Client: A tryptophan on a helix sits at the heart of this site, with lysines and arginines around it. The target is a possible regulatory protein of family 453 from Pyrobaculum aerophilum.

Target sequence: MYAVHMARAKTAKAYSDPKRVQLLKIIEDKGLVTHGQLAKLTGLSWGRLQWHLYVLEREGLIKRVVKDGLVYYAPAHLTIELFSAQE

Starting binder: MKKITKQQFKDFFKSLGDEVTDDEVSDGSVEIMNELLSNELPEYKKAESEYKGDKENAEKMEQALEEISKLMQ

Predicted structure:
């Protein structure tokens, strides 16, 4: 956790929405989750969820992984390990 | 090119079946959507097309993106 984002004030827009902050925490806690799992855990509609996930990915906080026709989301700082482990 | 308004931002999500709360309709959120529609639309559409869990929602998103993009012309 220390190595990533101790003082990223420029991500303030990512933190401006309480649901988006909750979503990021869930993704960090789970490590790898699907869109449907996030919808169930947050109660967000699919359209709001898609919007928040795009913003988080755009800000570099999560990564979107498509595998076998399924879309997964993972914290950005873990994606290098996930790609390496997949082999 | 024209920027979308806060009301158009709300209308976009309403067409997708969602009511966006006032704390989600900030100047920053609308600015991000304007950047997306102006500069990142192909990337957003690609991300949407890769999520294929619900065909009806994907069709609504494509229609909503087309309609809001017209407002910027």
């Amino acid at each position: 956790m220390y190595a990533v984002h101790m003082a990223r004030a420029k991500t303030a827009k990512a933190y401006s929405d309480p649901k988006r902050v909750q979503l990021l925490k869930i993704i960090e806690d789970k490590g790898l989750v699907t869109h449907g799992q996030l919808a169930k855990l947050t109660g967000l509609s699919w359209g709001r969820l898609q919007w928040h996930l795009y913003v988080l990915e755009r800000e570099g906080l999560i990564k979107r992984v498509v595998k076998d026709g399924l879309v997964y989301y993972a914290p950005a700082h873990l994606t290098i390990e996930l790609f390496s482990a997949q082999e | 090119m024209k920027k979308i308004t806060k009301q158009q931002f709300k209308d976009f999500f309403k067409s997708l079946g969602d009511e966006v709360t006032d704390d989600e309709v900030s100047d920053g959120s609308v600015e991000i959507m304007n950047e997306l529609l102006s500069n990142e639309l192909p990337e957003y559409k690609k991300a949407e097309s890769e999520y294929k869990g619900d065909k009806e929602n994907a069709e609504k998103m494509e229609q909503a993106l087309e309609e809001i993009s017209k407002l910027m012309q």

Consultant: That tryptophan is the target's W51. All the structures and binding changes we discuss are computed predictions, not observations.

Client: The first mutant is S29D. In the binder's second helix, S29 only grazes target R20 and W51.

Consultant: It is far more likely to bind, by the model, and becomes the best design so far. D29 forms a salt bridge with R20 and both packs against and hydrogen-bonds to W51. These gains probably outweigh the like charge of target D17 nearby.

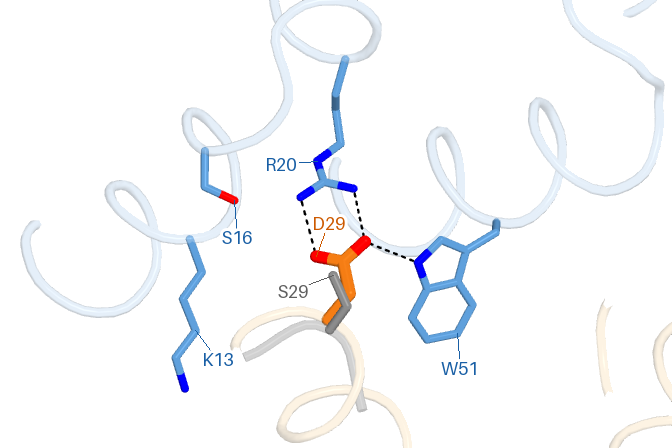
S29D beside target R20 and W51, with the old side chain gray, the new one orange and target residues blue. These views use one predicted model apiece and draw its polar contacts as dashes; a bond that most other predictions lack is treated as absent in the text.

Client: With D29 in place, what about E48L? This second-helix glutamate pairs with target R64.

Consultant: Predicted binding hardly changes, so E48 stays. Leucine rests against target Q50, perhaps offsetting the lost salt bridge.

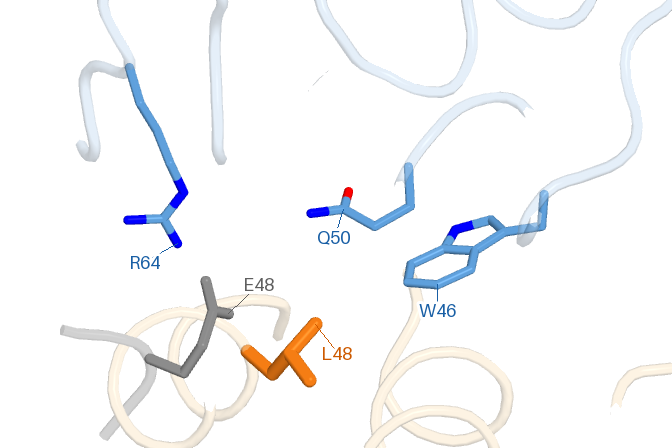
E48L with target W46, Q50 and R64.

Client: And Y44W? Binder Y44, on the same helix, lies against target Y54.

Consultant: It is expected neither to help nor to hurt, and tyrosine stays. Tryptophan also packs against Y54, suggesting that either large ring serves.

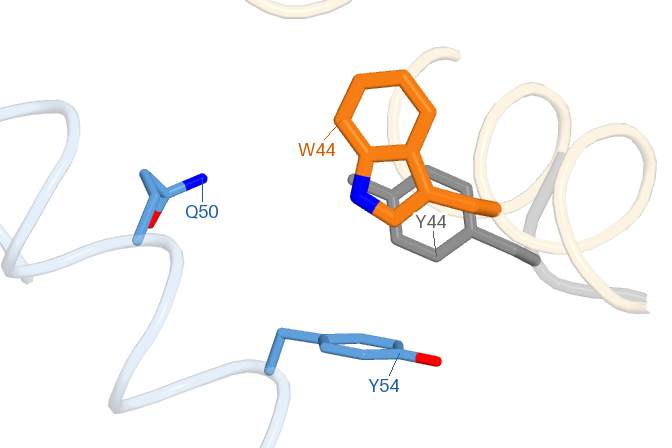
Y44W with target Q50 and Y54.

Client: D18E lengthens a binder loop residue that hydrogen-bonds to target S45 and the backbone of target R48.

Consultant: The mutant is about as likely to bind, by the model, and is set aside. Glutamate keeps the S45 bond and finds the backbone of target G47 instead, apparently an even trade.

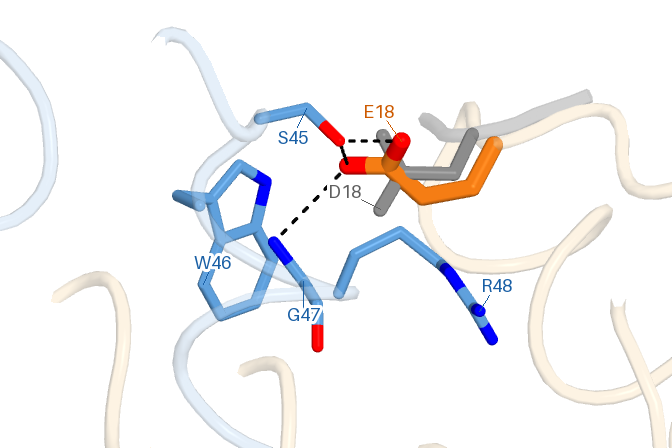
D18E with target S45, G47 and R48.

Client: What if Y44K puts lysine in place of the ring against target Y54?

Consultant: That is expected to hurt. Lysine finds no lasting contact, probably because a flexible, charged chain cannot supply the ring's flat surface.

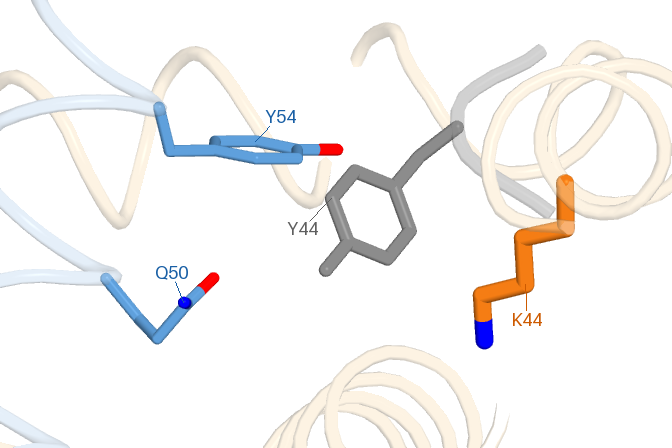
Y44K with target Q50 and Y54.

Client: How does E40Y fare? In the second helix, E40 hydrogen-bonds to target Y54 and pairs with target R58.

Consultant: Predicted binding is level, and E40 stays. Tyrosine makes no steady contact, so the glutamate's interactions seem dispensable.

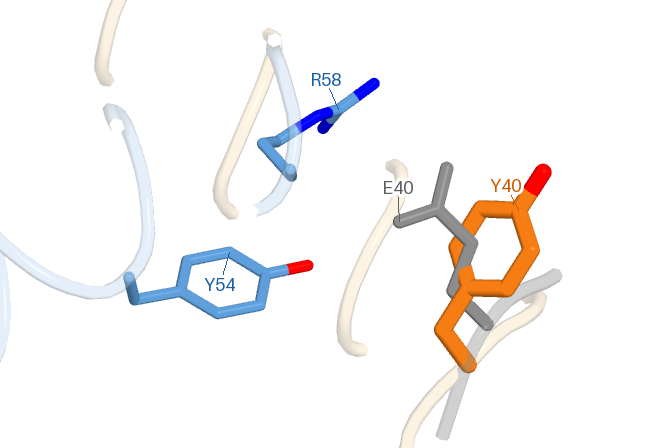
E40Y with target Y54 and R58.

Client: E31K+M33D changes two second-helix residues: E31 pairs with target K13, and M33 packs against target W51.

Consultant: By the model, this mutant is far less likely to bind. It has no reliable placement on the target, so contacts cannot be read. Lysine might repel K13, and aspartate might be costly to bury against W51, but their effects are not separated.

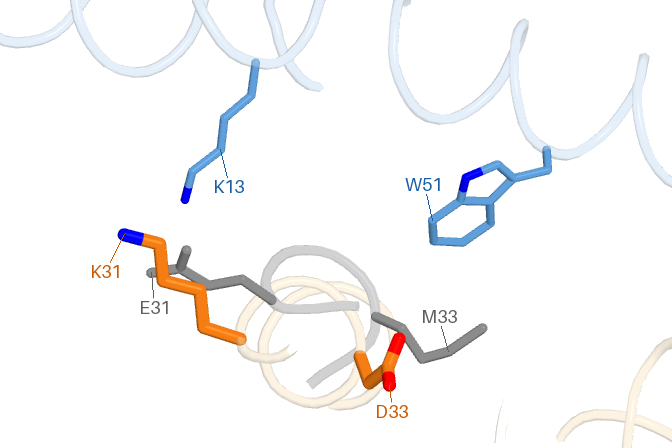
E31K+M33D laid onto the earlier design's pose, with target K13 and W51.

Client: Nearby is I32N+E35D. Binder I32 touches target K13, W51, V55 and R58, while E35 bridges to that same lysine and arginine.

Consultant: The pair is expected to hurt greatly. Asparagine retains only K13 and W51, and the shorter aspartate holds neither salt bridge. Lost hydrophobic packing and lost reach may both contribute.

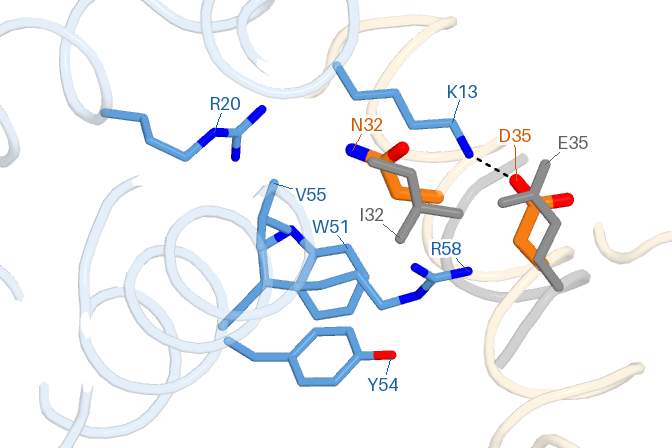
I32N+E35D with target K13, W51, V55 and R58.

Client: What of F12N+E31H? F12, in the binder's first helix, has no regular target contact; E31 has its bridge to target K13.

Consultant: Binding is much less likely, by the model. Histidine touches and hydrogen-bonds to K13, while N12 stays off the target. The missing salt bridge could matter, or phenylalanine could support the binder's own fold.

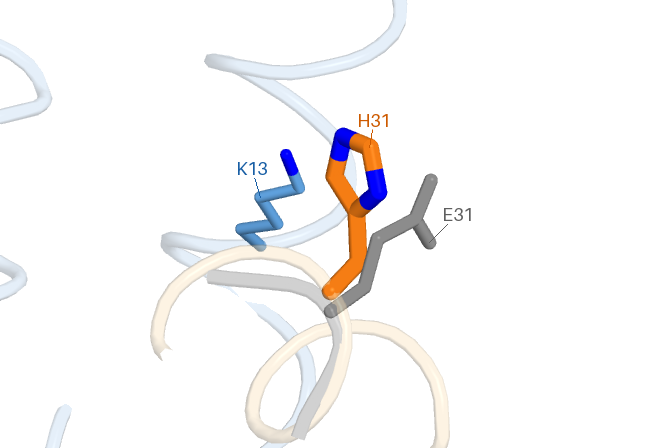
E31H with target K13.

Client: E24L alters a loop glutamate that only brushes target D17 and R48.

Consultant: No real change is expected, so E24 remains. Leucine just skims R48, apparently exchanging one marginal contact for another.

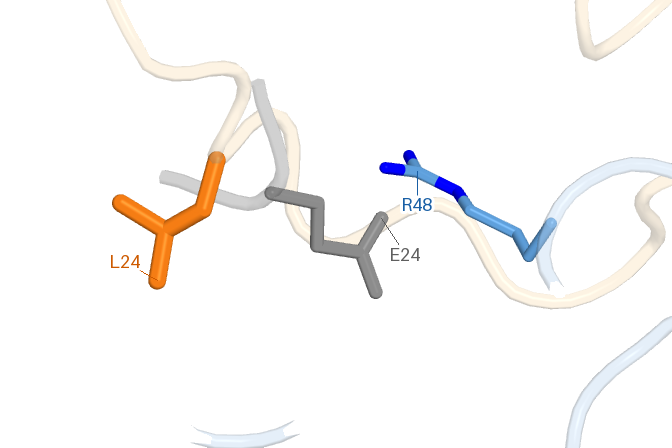
E24L with target R48.

Client: M61F is in the binder's third helix, where methionine rests on target Q50.

Consultant: This replacement is expected to help, and it joins D29 in the best design so far. Phenylalanine reaches target W46, G47, Q50 and W51. Its broad, rigid ring probably fills the space between the tryptophans better.

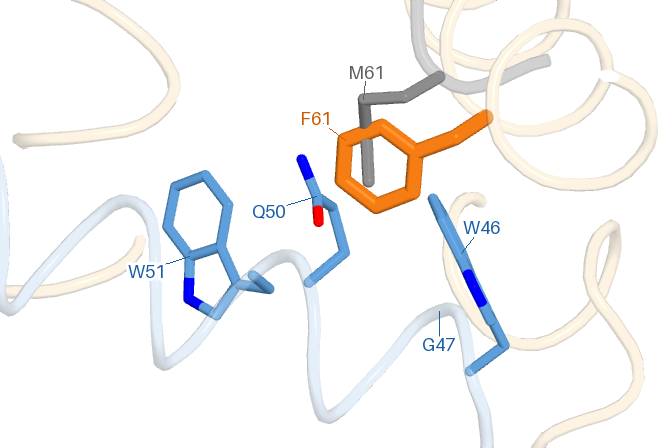
M61F with target W46, G47, Q50 and W51.

Client: Then Y44S+Y51W? Binder Y44 now hydrogen-bonds to target Q50 besides touching Y54. The binder's loop residue Y51 lies against target R64, V66 and V71.

Consultant: Together they are expected to hurt badly. Serine loses contact, tryptophan merely grazes target G69, and the binder shifts position. Either lost tyrosine could be responsible.

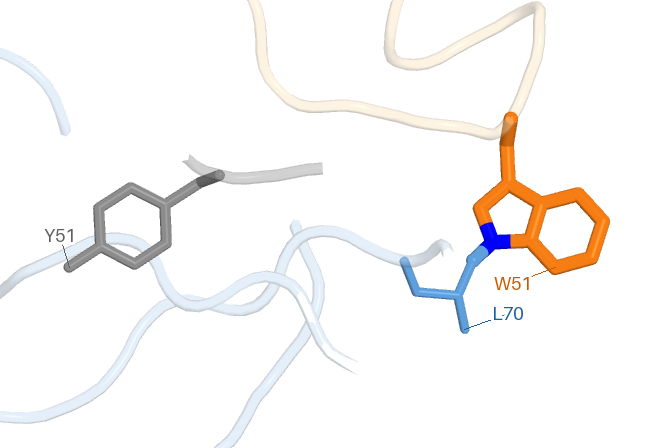
Y51W near target L70, with the old binder laid onto the new pose.

Client: What does Y44Q do alone, at that contact with target Q50 and Y54?

Consultant: It makes the design far less likely to bind, by the model. Glutamine only brushes target R64, so a polar group seems no substitute for the ring.

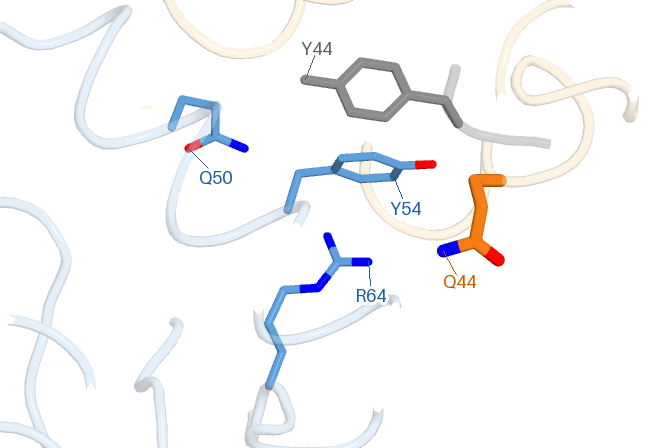
Y44Q with target Q50, Y54 and R64.

Client: In Q7E+G28D, first-helix Q7 has no steady target contact, and second-helix G28 scarcely reaches target K13.

Consultant: This mutant is more likely to bind, by the model, and both replacements carry forward. D28 packs against target K13 and S16 and hydrogen-bonds to the serine, while binder E35 regains its K13 bridge. E7 stays off the target. The contacts point toward D28, though neither replacement is tested alone.

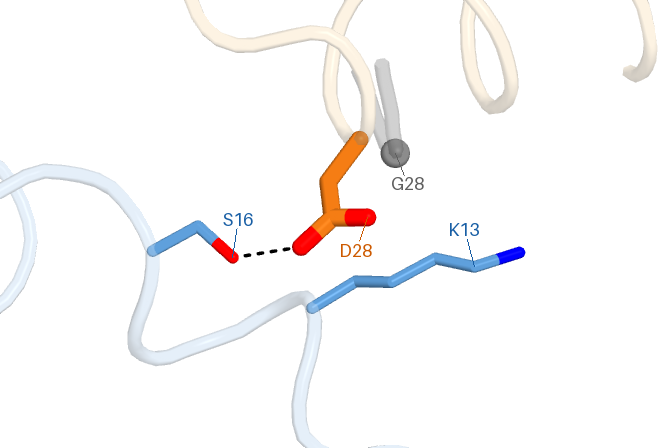
G28D with target K13 and S16.

Client: And A47I+F61V? Second-helix A47 barely meets target R64, while F61 spans target W46, G47, Q50 and W51.

Consultant: They are expected to hurt a great deal. Isoleucine packs against R64, but valine keeps only a faint touch on Q50. Losing the ring is a plausible cause, although isoleucine may share the blame.

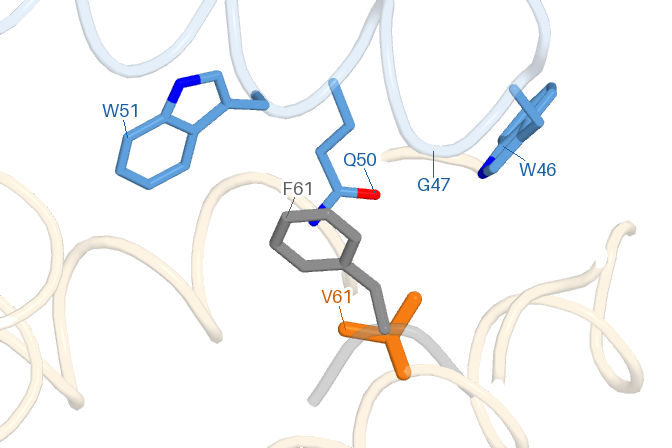
F61V with target W46, G47, Q50 and W51.

Client: D18V+E24D changes the binder's first loop. D18 bonds to target S45 and touches R48; E24 now pairs with target K19 and R48.

Consultant: By the model, binding becomes less likely. Valine still touches R48 but loses the S45 bond. D24 keeps the K19 bridge, with a backbone hydrogen bond replacing the R48 bridge. Either loss may count.

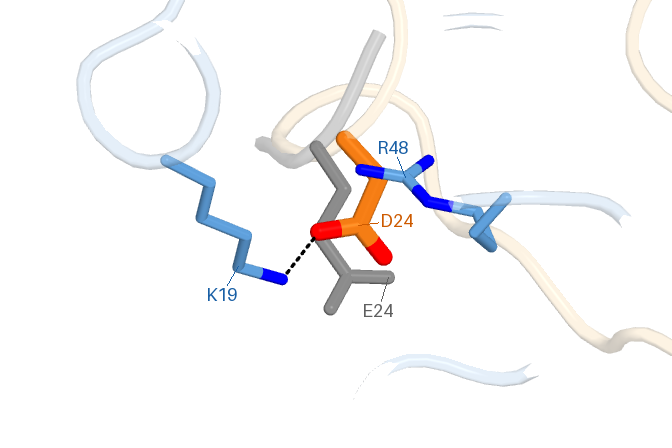
E24D with target K19 and R48.

Client: What about D29L, replacing the aspartate that engages target R20 and W51?

Consultant: It is expected to hurt severely. Leucine packs against target V55 instead, and binder D28 loses hold of target S16. Since serine also does much worse than aspartate, this spot appears to favor a carboxylate.

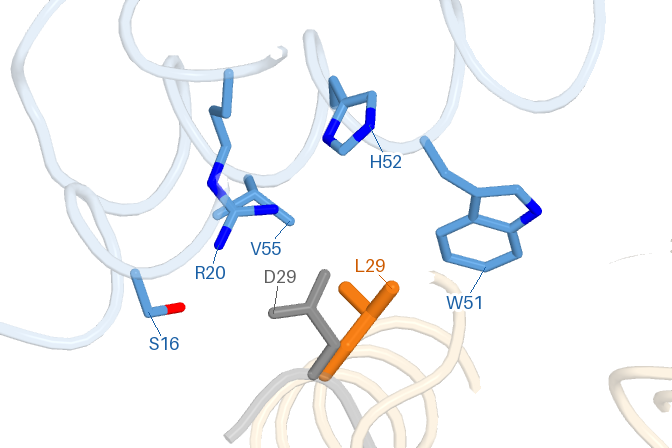
D29L with target S16, R20, W51 and V55.

Client: Y44H swaps the tyrosine on target Q50 and Y54 for another ring.

Consultant: That mutant is much less likely to bind, by the model. Histidine only skims target R58 and R64. Its smaller, more polar ring probably cannot cover Y54 as tyrosine or tryptophan does.

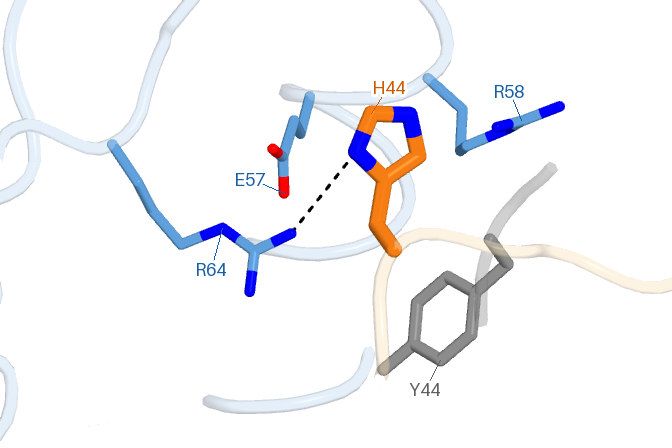
Y44H near target E57, R58 and R64, with the old binder laid onto the new pose.

Client: Which design comes out best overall?

Consultant: Q7E+G28D+S29D+M61F, which has a confidently predicted interface and is far more likely to bind than the start, by the model.

Final binder: MKKITKEQFKDFFKSLGDEVTDDEVSDDDVEIMNELLSNELPEYKKAESEYKGDKENAEKFEQALEEISKLMQ

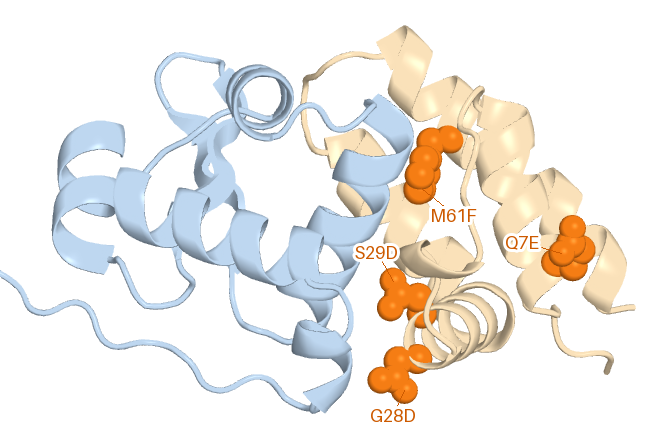
The final complex, with the target pale blue, the binder pale orange and side chains that differ from the start as orange spheres.

Client: So what does this target want from a binder?

Consultant: The predictions favor hydrophobic cover for target W51, supplied by binder F9, F13, I32, M33 and a phenylalanine at 61 that also reaches target W46. They favor a large aromatic at binder position 44, against target Y54.

Around that core they favor acidic side chains, most clearly binder D29 facing target R20 and W51. With less certainty, they support binder D28, E31 and E35 along target S16, K13 and R58, and a hydrogen-bonding acid at binder position 18. Binder positions 24, 40 and 48 each tolerate an uncharged replacement.

They argue against leucine or serine at 29, and against lysine, glutamine or histidine at 44. The paired replacements also suggest avoiding polar residues at 12, 32 and 33, or a small side chain at 61.